A tyrosine in a strand, with a histidine close by, gives this target site its character: a patch of aromatic surface for a binder to cover, with charged residues, mostly acidic, around it. The target is a DUF2188 domain-containing protein from Amycolatopsis, and the binder is a nanobody, which reaches the site with its three variable loops, CDR1, CDR2 and CDR3.

Target sequence: MAEGDVHTYYEDGLWKNRVEGGRRASNTSPRRVDAVLAGRQIARKRRVGHFVHTPEGEVETERDFRPRRTER

Starting nanobody sequence: DVQLVESGGGLVQAGGSLRVSCAASGRTLRIHIVGWFRQAPGKEREFVAAIRVLFGDTYYADSVKGRFTISRDSAKNTVYLQMNSLKPEDTAVYYCAALNSILKKGLYNPDNYNYWGQGTQVTVSS

Residues are numbered sequentially along each chain as shown, not by an antibody scheme. Structures and outcomes alike are computed, not measured: each mutant is judged in silico, by how favorably a model rates its interface with the target.

The tyrosine is target Y9, and the histidine is target H7. In the starting design, two binder side chains cover both: F55 in CDR2 and I102 in CDR3. F55 also lies against target R18 and E20, while I102 reaches target H53 and G57 and pairs with G57 backbone to backbone. Charge pairs surround this center. Binder D57 forms a salt bridge with target R18, binder R52 with target E11, and binder K104 with target D12. Binder H32, in CDR1, touches target M1 and H53.

The first mutant carries one mutation, N100R, in CDR3. It is a better predicted binder than the starting design and becomes the best design so far. Binder N100 lies against target E58 without pairing with its charge. R100 keeps that contact and adds a salt bridge to the same residue. The likely reason is simple: a positive side chain suits an acidic neighbor better than a neutral one.

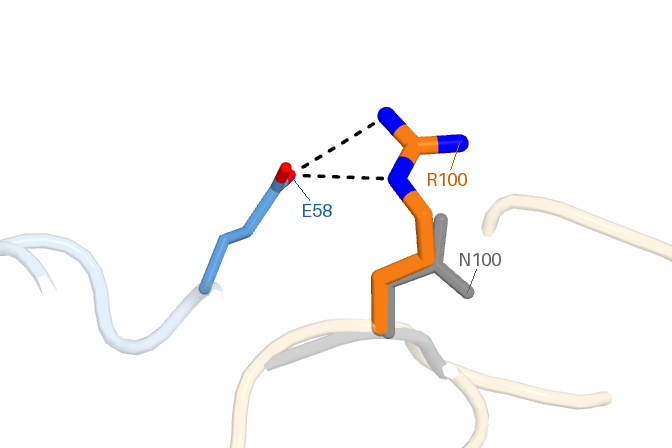
N100R on the binder, in orange over the old side chain in gray, with target E58 in blue. Dashes in these pictures mark polar contacts in a single prediction; the text follows the consensus of the predictions, so the two can differ.

The second mutant adds three mutations to that design: H32F in CDR1, R52K in CDR2 and L99K in CDR3. Together they give a better predicted binder, and all three are carried forward in the new best design so far. Binder H32 touches target M1 and H53; F32 holds both and extends to target H7 and V59. At position 52 the salt bridge with target E11 survives the change, but the old arginine also sits near target R18, a like charge, and the lysine is free of that clash. Residue 99 has no lasting target contact before or after. The wider nonpolar cover from F32 may contribute, but the three mutations are not separated, so none can claim the gain.

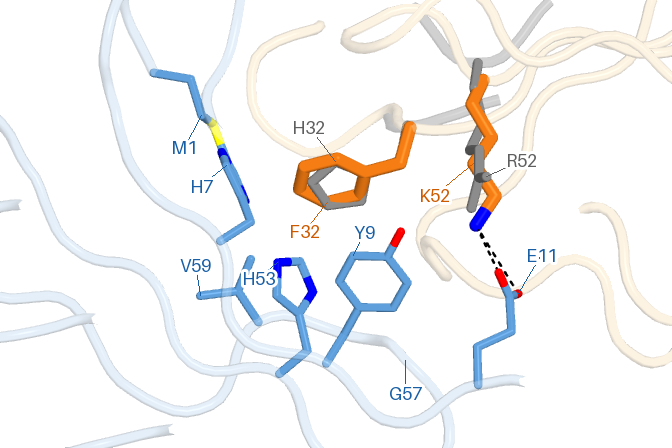
H32F and R52K on the binder, with target M1, H7, Y9, E11, H53, G57 and V59.

Next come L29M in CDR1, F55D in CDR2 and L103I in CDR3. This mutant is a far poorer predicted binder, and the best design so far stands. Binder F55 covers target H7, Y9, R18, V19 and E20; D55 gives up that broad contact for a salt bridge with R18. Meanwhile binder D57 loses its own salt bridge with R18, and K104 loses its contacts with target E11 and D12. M29 gains contact with target M1, and I103 keeps the contacts of L103. Swapping a large aromatic for a small charged group probably costs more than the new charge pair returns, though the trio is tested only as a whole.

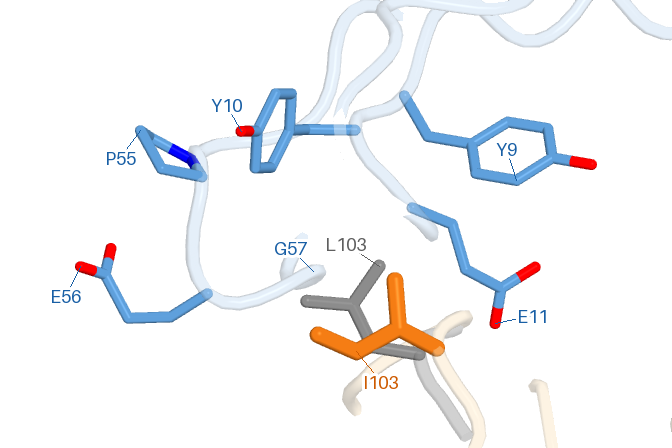
L103I on the binder, with target Y9, Y10, E11, P55, E56 and G57.

K104Y, in CDR3, is tried alone. As a predicted binder this mutant is about equal to the best design so far, which is kept. Binder K104 forms a salt bridge with target D12, and its backbone hydrogen-bonds to target E11. Y104 keeps the backbone bond and the contact with E11, and meets D12 through a hydrogen bond instead of a salt bridge. One polar link to D12 seems to stand in adequately for the other.

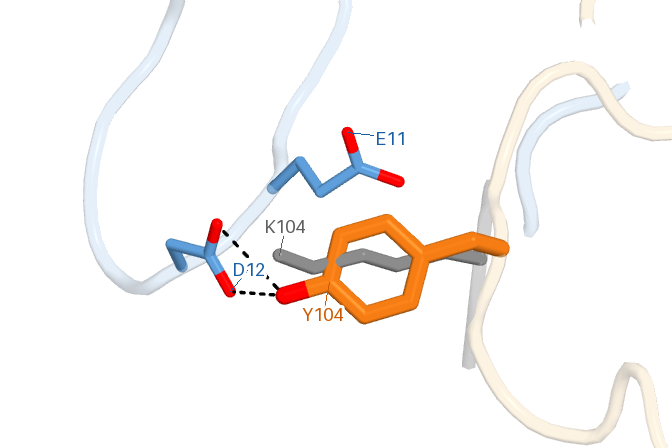
K104Y on the binder, with target E11 and D12.

Another mutant combines L29M in CDR1, D57N in CDR2 and S101R in CDR3. It is far poorer as a predicted binder, so nothing is carried forward. Binder D57 has a salt bridge with target R18, which N57 replaces with an uncharged hydrogen bond. Binder S101 hydrogen-bonds to the backbone of target E56; R101 loses that bond and forms a salt bridge with target E58. That residue is already served by binder R100, whose packing against it disappears, and I102 loses contact with target G57. A second arginine may simply compete for the same acid, but the share of each mutation remains unknown.

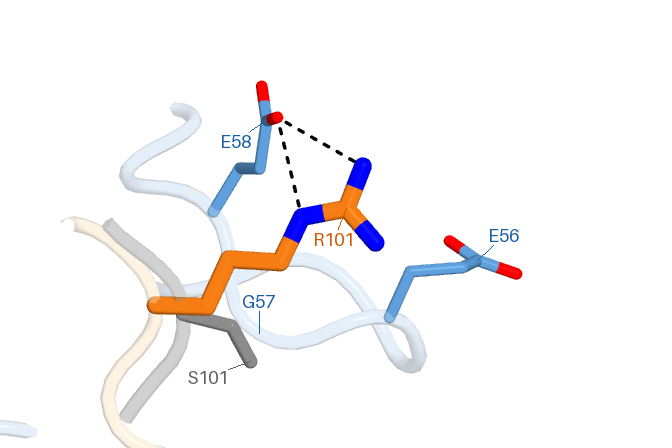
S101R on the binder, with target E56, G57 and E58.

L29F in CDR1 is now joined by S101G and I102F in CDR3. The result is a far poorer predicted binder than the best design so far, which remains in place. G101 has no side chain to make the hydrogen bond that S101 offers to the backbone of target E56. F102 still touches target Y9, H53 and G57, but it loses contact with H7 and the backbone pairing with G57. In CDR1, F32 lets go of target H7 and H53, and R30 of V59. Phenylalanine is bulkier than isoleucine and may not fit the same space, although the triple change cannot prove it.

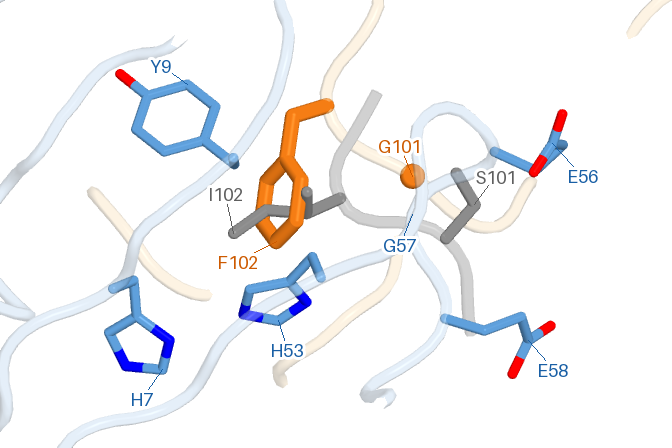
I102F and S101G on the binder, with target H7, Y9, H53, E56, G57 and E58.

F55Q, in CDR2, is a single mutation. It makes a far poorer predicted binder, and the best design so far is unchanged. Of the five target residues that F55 covers, H7, Y9, R18, V19 and E20, only R18 is still touched by Q55. The loss spreads: binder D57 drops its salt bridge with R18, I102 its contact with H7, and K104 its backbone hydrogen bond to E11. Glutamine is polar and lacks an aromatic ring, which probably makes it a weak substitute against this surface.

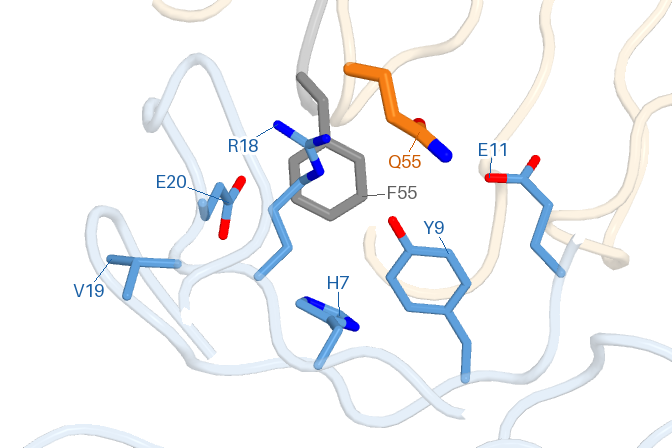
F55Q on the binder, with target H7, Y9, E11, R18, V19 and E20.

In CDR3, I102R is also tested by itself. This mutant is a far poorer predicted binder, so isoleucine stays. Binder I102 touches target H7, Y9, H53 and G57 and pairs with the G57 backbone. For R102 the model settles on no placement it trusts, so there are no new contacts to compare. A long, charged side chain is plausibly unwelcome where a compact nonpolar one sits.

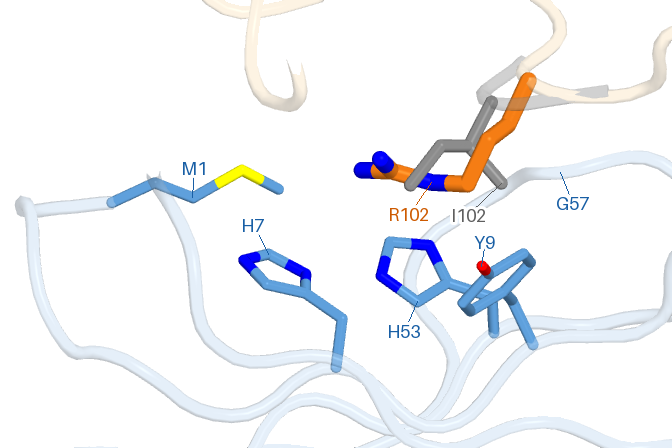
I102R on the binder, with target M1, H7, Y9, H53 and G57.

The following mutant joins F32L in CDR1 with L103F and P110E in CDR3. It too is a far poorer predicted binder, and the best design so far holds. Binder F32 reaches target M1, H7, H53 and V59; L32 keeps only V59. F103 trades the contact with target E11 for one with Y10, while holding E56 and G57. Residue 110 has no lasting contact in either form. Elsewhere, I102 loses target H7 and F55 loses V19. Leucine's smaller, non-aromatic side chain may cover too little, but F32L is not tested apart from its partners.

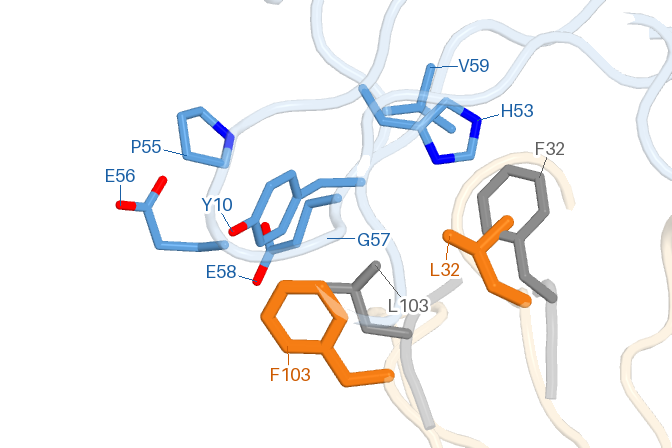
L103F and F32L on the binder, with target Y10, H53, P55, E56, G57, E58 and V59.

R30Y in CDR1 is combined with L103F and K105R in CDR3. Again the mutant is a far poorer predicted binder than the best design so far, which does not change. Binder R30 forms a salt bridge with target E62 and lies against V59. Y30 keeps V59, adds M1 and F51, and hydrogen-bonds to E62. F103 retains only E56 from the three residues that L103 touches, and R105 makes no lasting contact. Binder I102 and L54 both lose target H7, and K104 loses its backbone bond to E11. Replacing a charge pair with a neutral bond may hurt, yet the contacts do not show which mutation matters most.

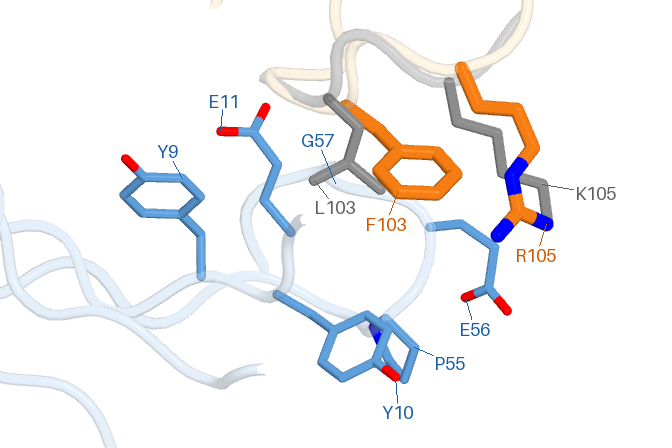
L103F and K105R on the binder, with target Y9, Y10, E11, P55, E56 and G57.

Three CDR3 mutations come together next: R100Y, I102H and K104Y. The mutant is a far poorer predicted binder, and the best design so far is retained. In that design, R100 pairs with target E58, I102 covers target H7, Y9, H53 and G57, and K104 pairs with D12. None of the three replacements has a placement reliable enough to read. Since K104Y alone changes little, suspicion falls on R100Y and I102H, which remove a positive charge and a nonpolar side chain, but these two are not separated.

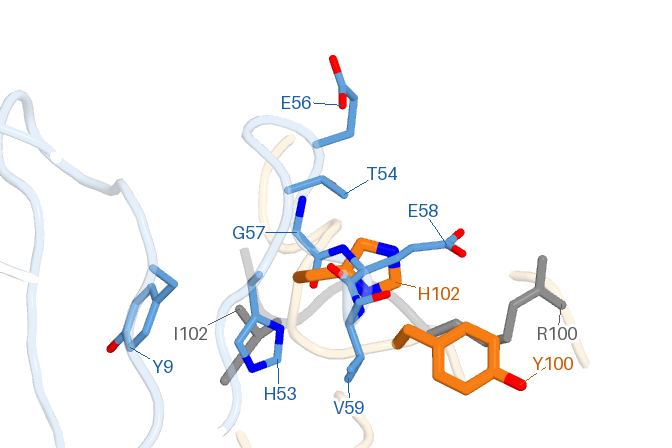
I102H and R100Y on the binder, laid onto the earlier design's pose, with target Y9, H53, T54, E56, G57, E58 and V59.

L103K, in CDR3, stands alone. The prediction puts this mutant about level with the best design so far, and leucine is kept. Binder L103 lies against target E11, E56 and G57. K103 gives up E11, gains Y10, and adds a hydrogen bond to the backbone of target P55. The new polar contact may offset the lost nonpolar one.

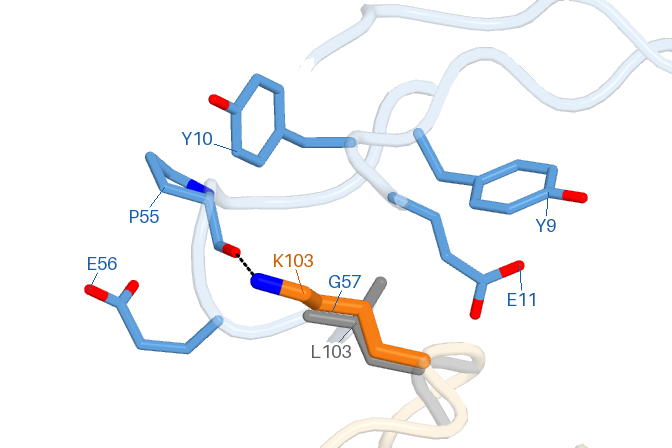
L103K on the binder, with target Y9, Y10, E11, P55, E56 and G57.

L29A in CDR1 is paired with two CDR2 mutations, L54F and F55Y. This gives a far poorer predicted binder, and none of the three is adopted. A29 makes the same slight contact with target M1 as L29. F54 exchanges target H7 for M1, keeps E20 and gains a backbone pairing with G21. Y55 still touches R18, V19 and E20 but no longer reaches H7 or Y9. That missing aromatic contact is a plausible cause, though the combination leaves it open.

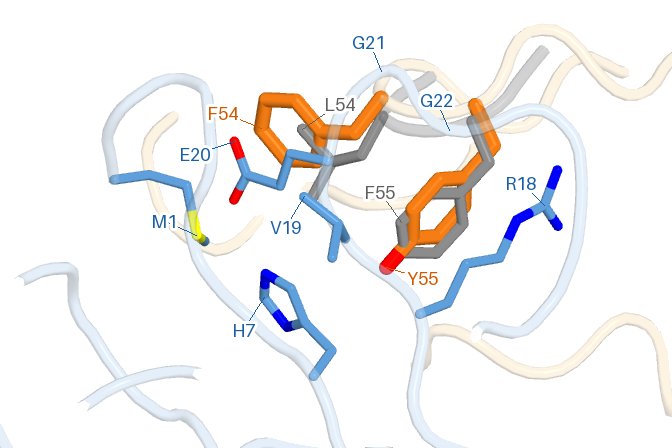
F55Y and L54F on the binder, with target M1, H7, R18, V19, E20, G21 and G22.

F55L in CDR2 is tried with I102S and L103R in CDR3. The mutant is a far poorer predicted binder than the best design so far, which stays. The model gives no dependable placement for any of the three new side chains, so only the old contacts can be described: F55 and I102 over target H7 and Y9, and L103 against E11, E56 and G57. Both side chains over the aromatic pair become smaller at once, which may leave it poorly covered, but the cause cannot be assigned.

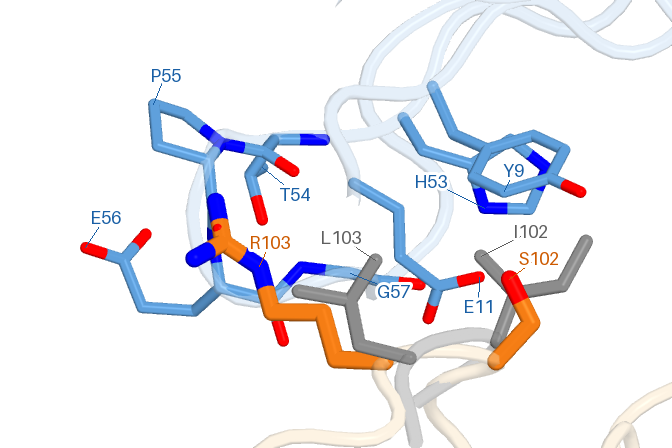
I102S and L103R on the binder, laid onto the earlier design's pose, with target Y9, E11, H53, T54, P55, E56 and G57.

L54T, in CDR2, is a lone mutation. It yields about as good a predicted binder as the best design so far, and leucine is kept. Binder L54 touches target H7 and E20. T54 loses H7, keeps E20 and gains a backbone pairing with target G21. This backbone link may make up for the smaller side chain.

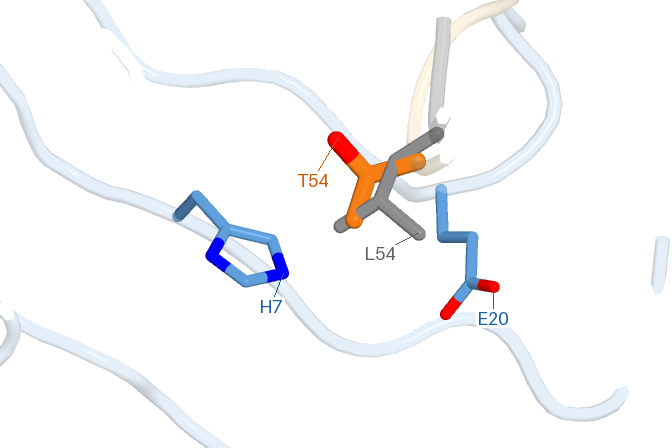
L54T on the binder, with target H7 and E20.

F55Y now appears without partners. On its own it makes a far poorer predicted binder, so F55 remains. Binder F55 covers target H7, Y9, R18, V19 and E20, whereas Y55 touches only R18. Tyrosine keeps the ring but adds a polar hydroxyl, which probably does not suit this spot. The result also shows that F55Y is enough by itself to spoil the prediction, without needing L29A or L54F.

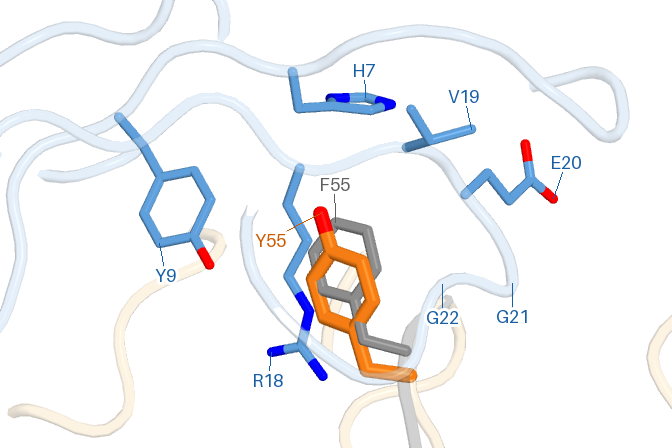
F55Y on the binder, with target H7, Y9, R18, V19, E20, G21 and G22.

R30S in CDR1, K52N in CDR2 and L103S in CDR3 form the next mutant. It is a far poorer predicted binder, and the best design so far carries on unchanged. Binder R30 loses its salt bridge with target E62, and K52 its salt bridge with E11; neither replacement makes a lasting contact. S103 only grazes E56 and G57. Binder F32 and I102 also lose target H7. Removing two positive charges from an acidic surroundings is a likely handicap, with the individual shares unresolved.

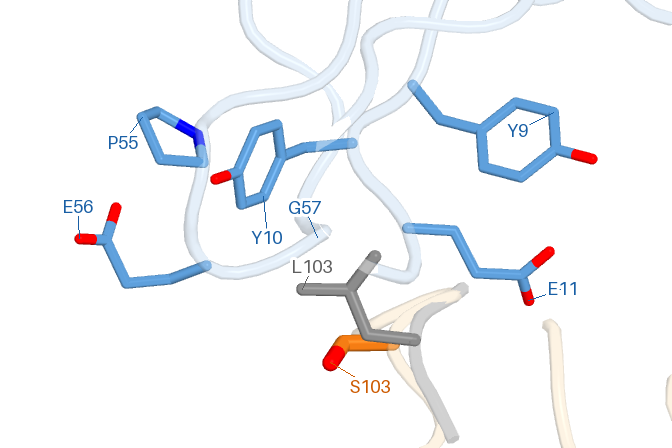
L103S on the binder, with target Y9, Y10, E11, P55, E56 and G57.

L29D in CDR1 comes with I102T and L103S in CDR3. Here too the mutant is a far poorer predicted binder, and the best design so far survives. T102 keeps the backbone pairing with target G57 and adds a side-chain hydrogen bond to that backbone, but it loses the contacts of I102 with H7, Y9 and H53. S103 makes slight contact at best, and D29 touches M1 no more than L29 does. Binder F32 loses H7, F55 loses V19, and K104 loses its backbone bond to E11. Less nonpolar cover is the probable weakness, shared among mutations that are not tested apart.

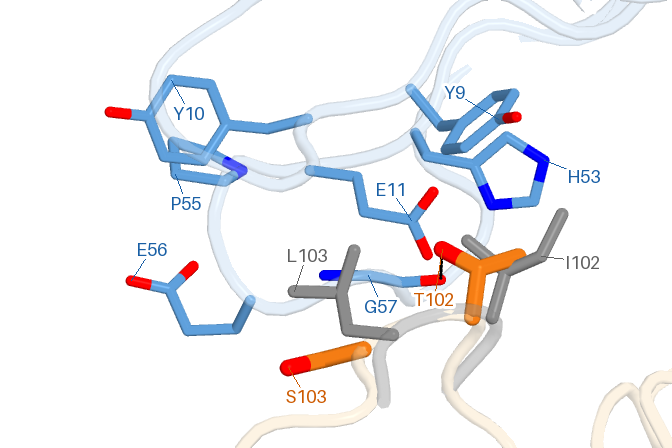
I102T and L103S on the binder, with target Y9, Y10, E11, H53, P55, E56 and G57.

I102V, in CDR3, is a single, conservative mutation. It is about equal as a predicted binder to the best design so far, and isoleucine is retained. V102 keeps target Y9, H53 and G57 and the backbone pairing with G57. It loses H7, as does binder L54. Valine is slightly smaller but still nonpolar, which probably explains why so little changes.

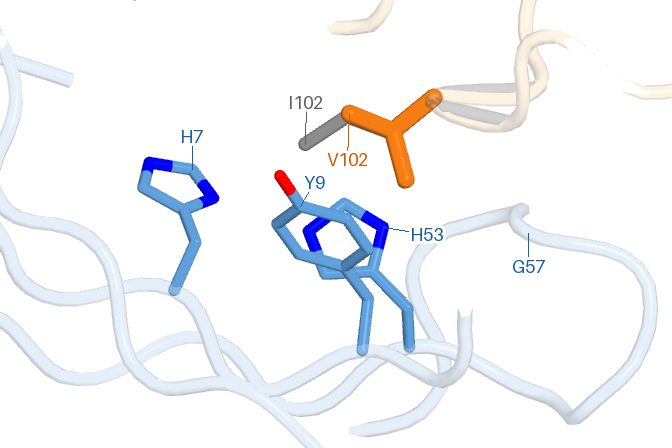
I102V on the binder, with target H7, Y9, H53 and G57.

The overall best is therefore the design with N100R, H32F, R52K and L99K, a far better predicted binder than the starting nanobody. The model is only moderately confident in its interface.

Final nanobody sequence: DVQLVESGGGLVQAGGSLRVSCAASGRTLRIFIVGWFRQAPGKEREFVAAIKVLFGDTYYADSVKGRFTISRDSAKNTVYLQMNSLKPEDTAVYYCAAKRSILKKGLYNPDNYNYWGQGTQVTVSS

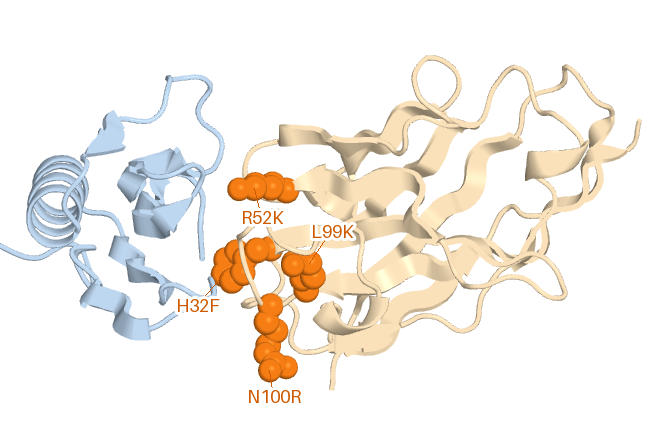
The whole final complex, target in pale blue and binder in pale orange, with the side chains that differ from the start as orange spheres.

What the predictions favor is a nonpolar center with matched charges around it. Position 55 carries the most clearly tested demand: phenylalanine over target H7 and Y9. Glutamine and even tyrosine fail there alone, and aspartate and leucine fail in combinations. Position 102 favors a compact nonpolar side chain; isoleucine and valine serve about equally, arginine alone is to be avoided, and the bulkier or more polar choices appear only in poor combinations. At position 32, phenylalanine arrives with a gain and leucine with a loss, each time in company, so its value is likely but not isolated.

Around that center, the acidic residues of the target favor positive partners. Arginine at position 100, facing E58, is supported by a single mutation. Arginine at 30 facing E62, and lysine at 52 facing E11, fit the same logic with less certainty. Target R18 calls for the opposite charge, which D57 supplies; its loss to asparagine is seen only in a poor combination. The same doubt covers S101, whose hydrogen bond to the E56 backbone is worth keeping until tested alone.

Other positions are more forgiving. Position 104 accepts lysine or tyrosine, each with a polar link to D12; position 54 accepts leucine or threonine; and position 103 accepts leucine or lysine, while its other replacements are tested only in company. The predictions advise against putting polar or charged groups over the aromatic pair, and against giving up a well-matched charge at the rim without something to replace it.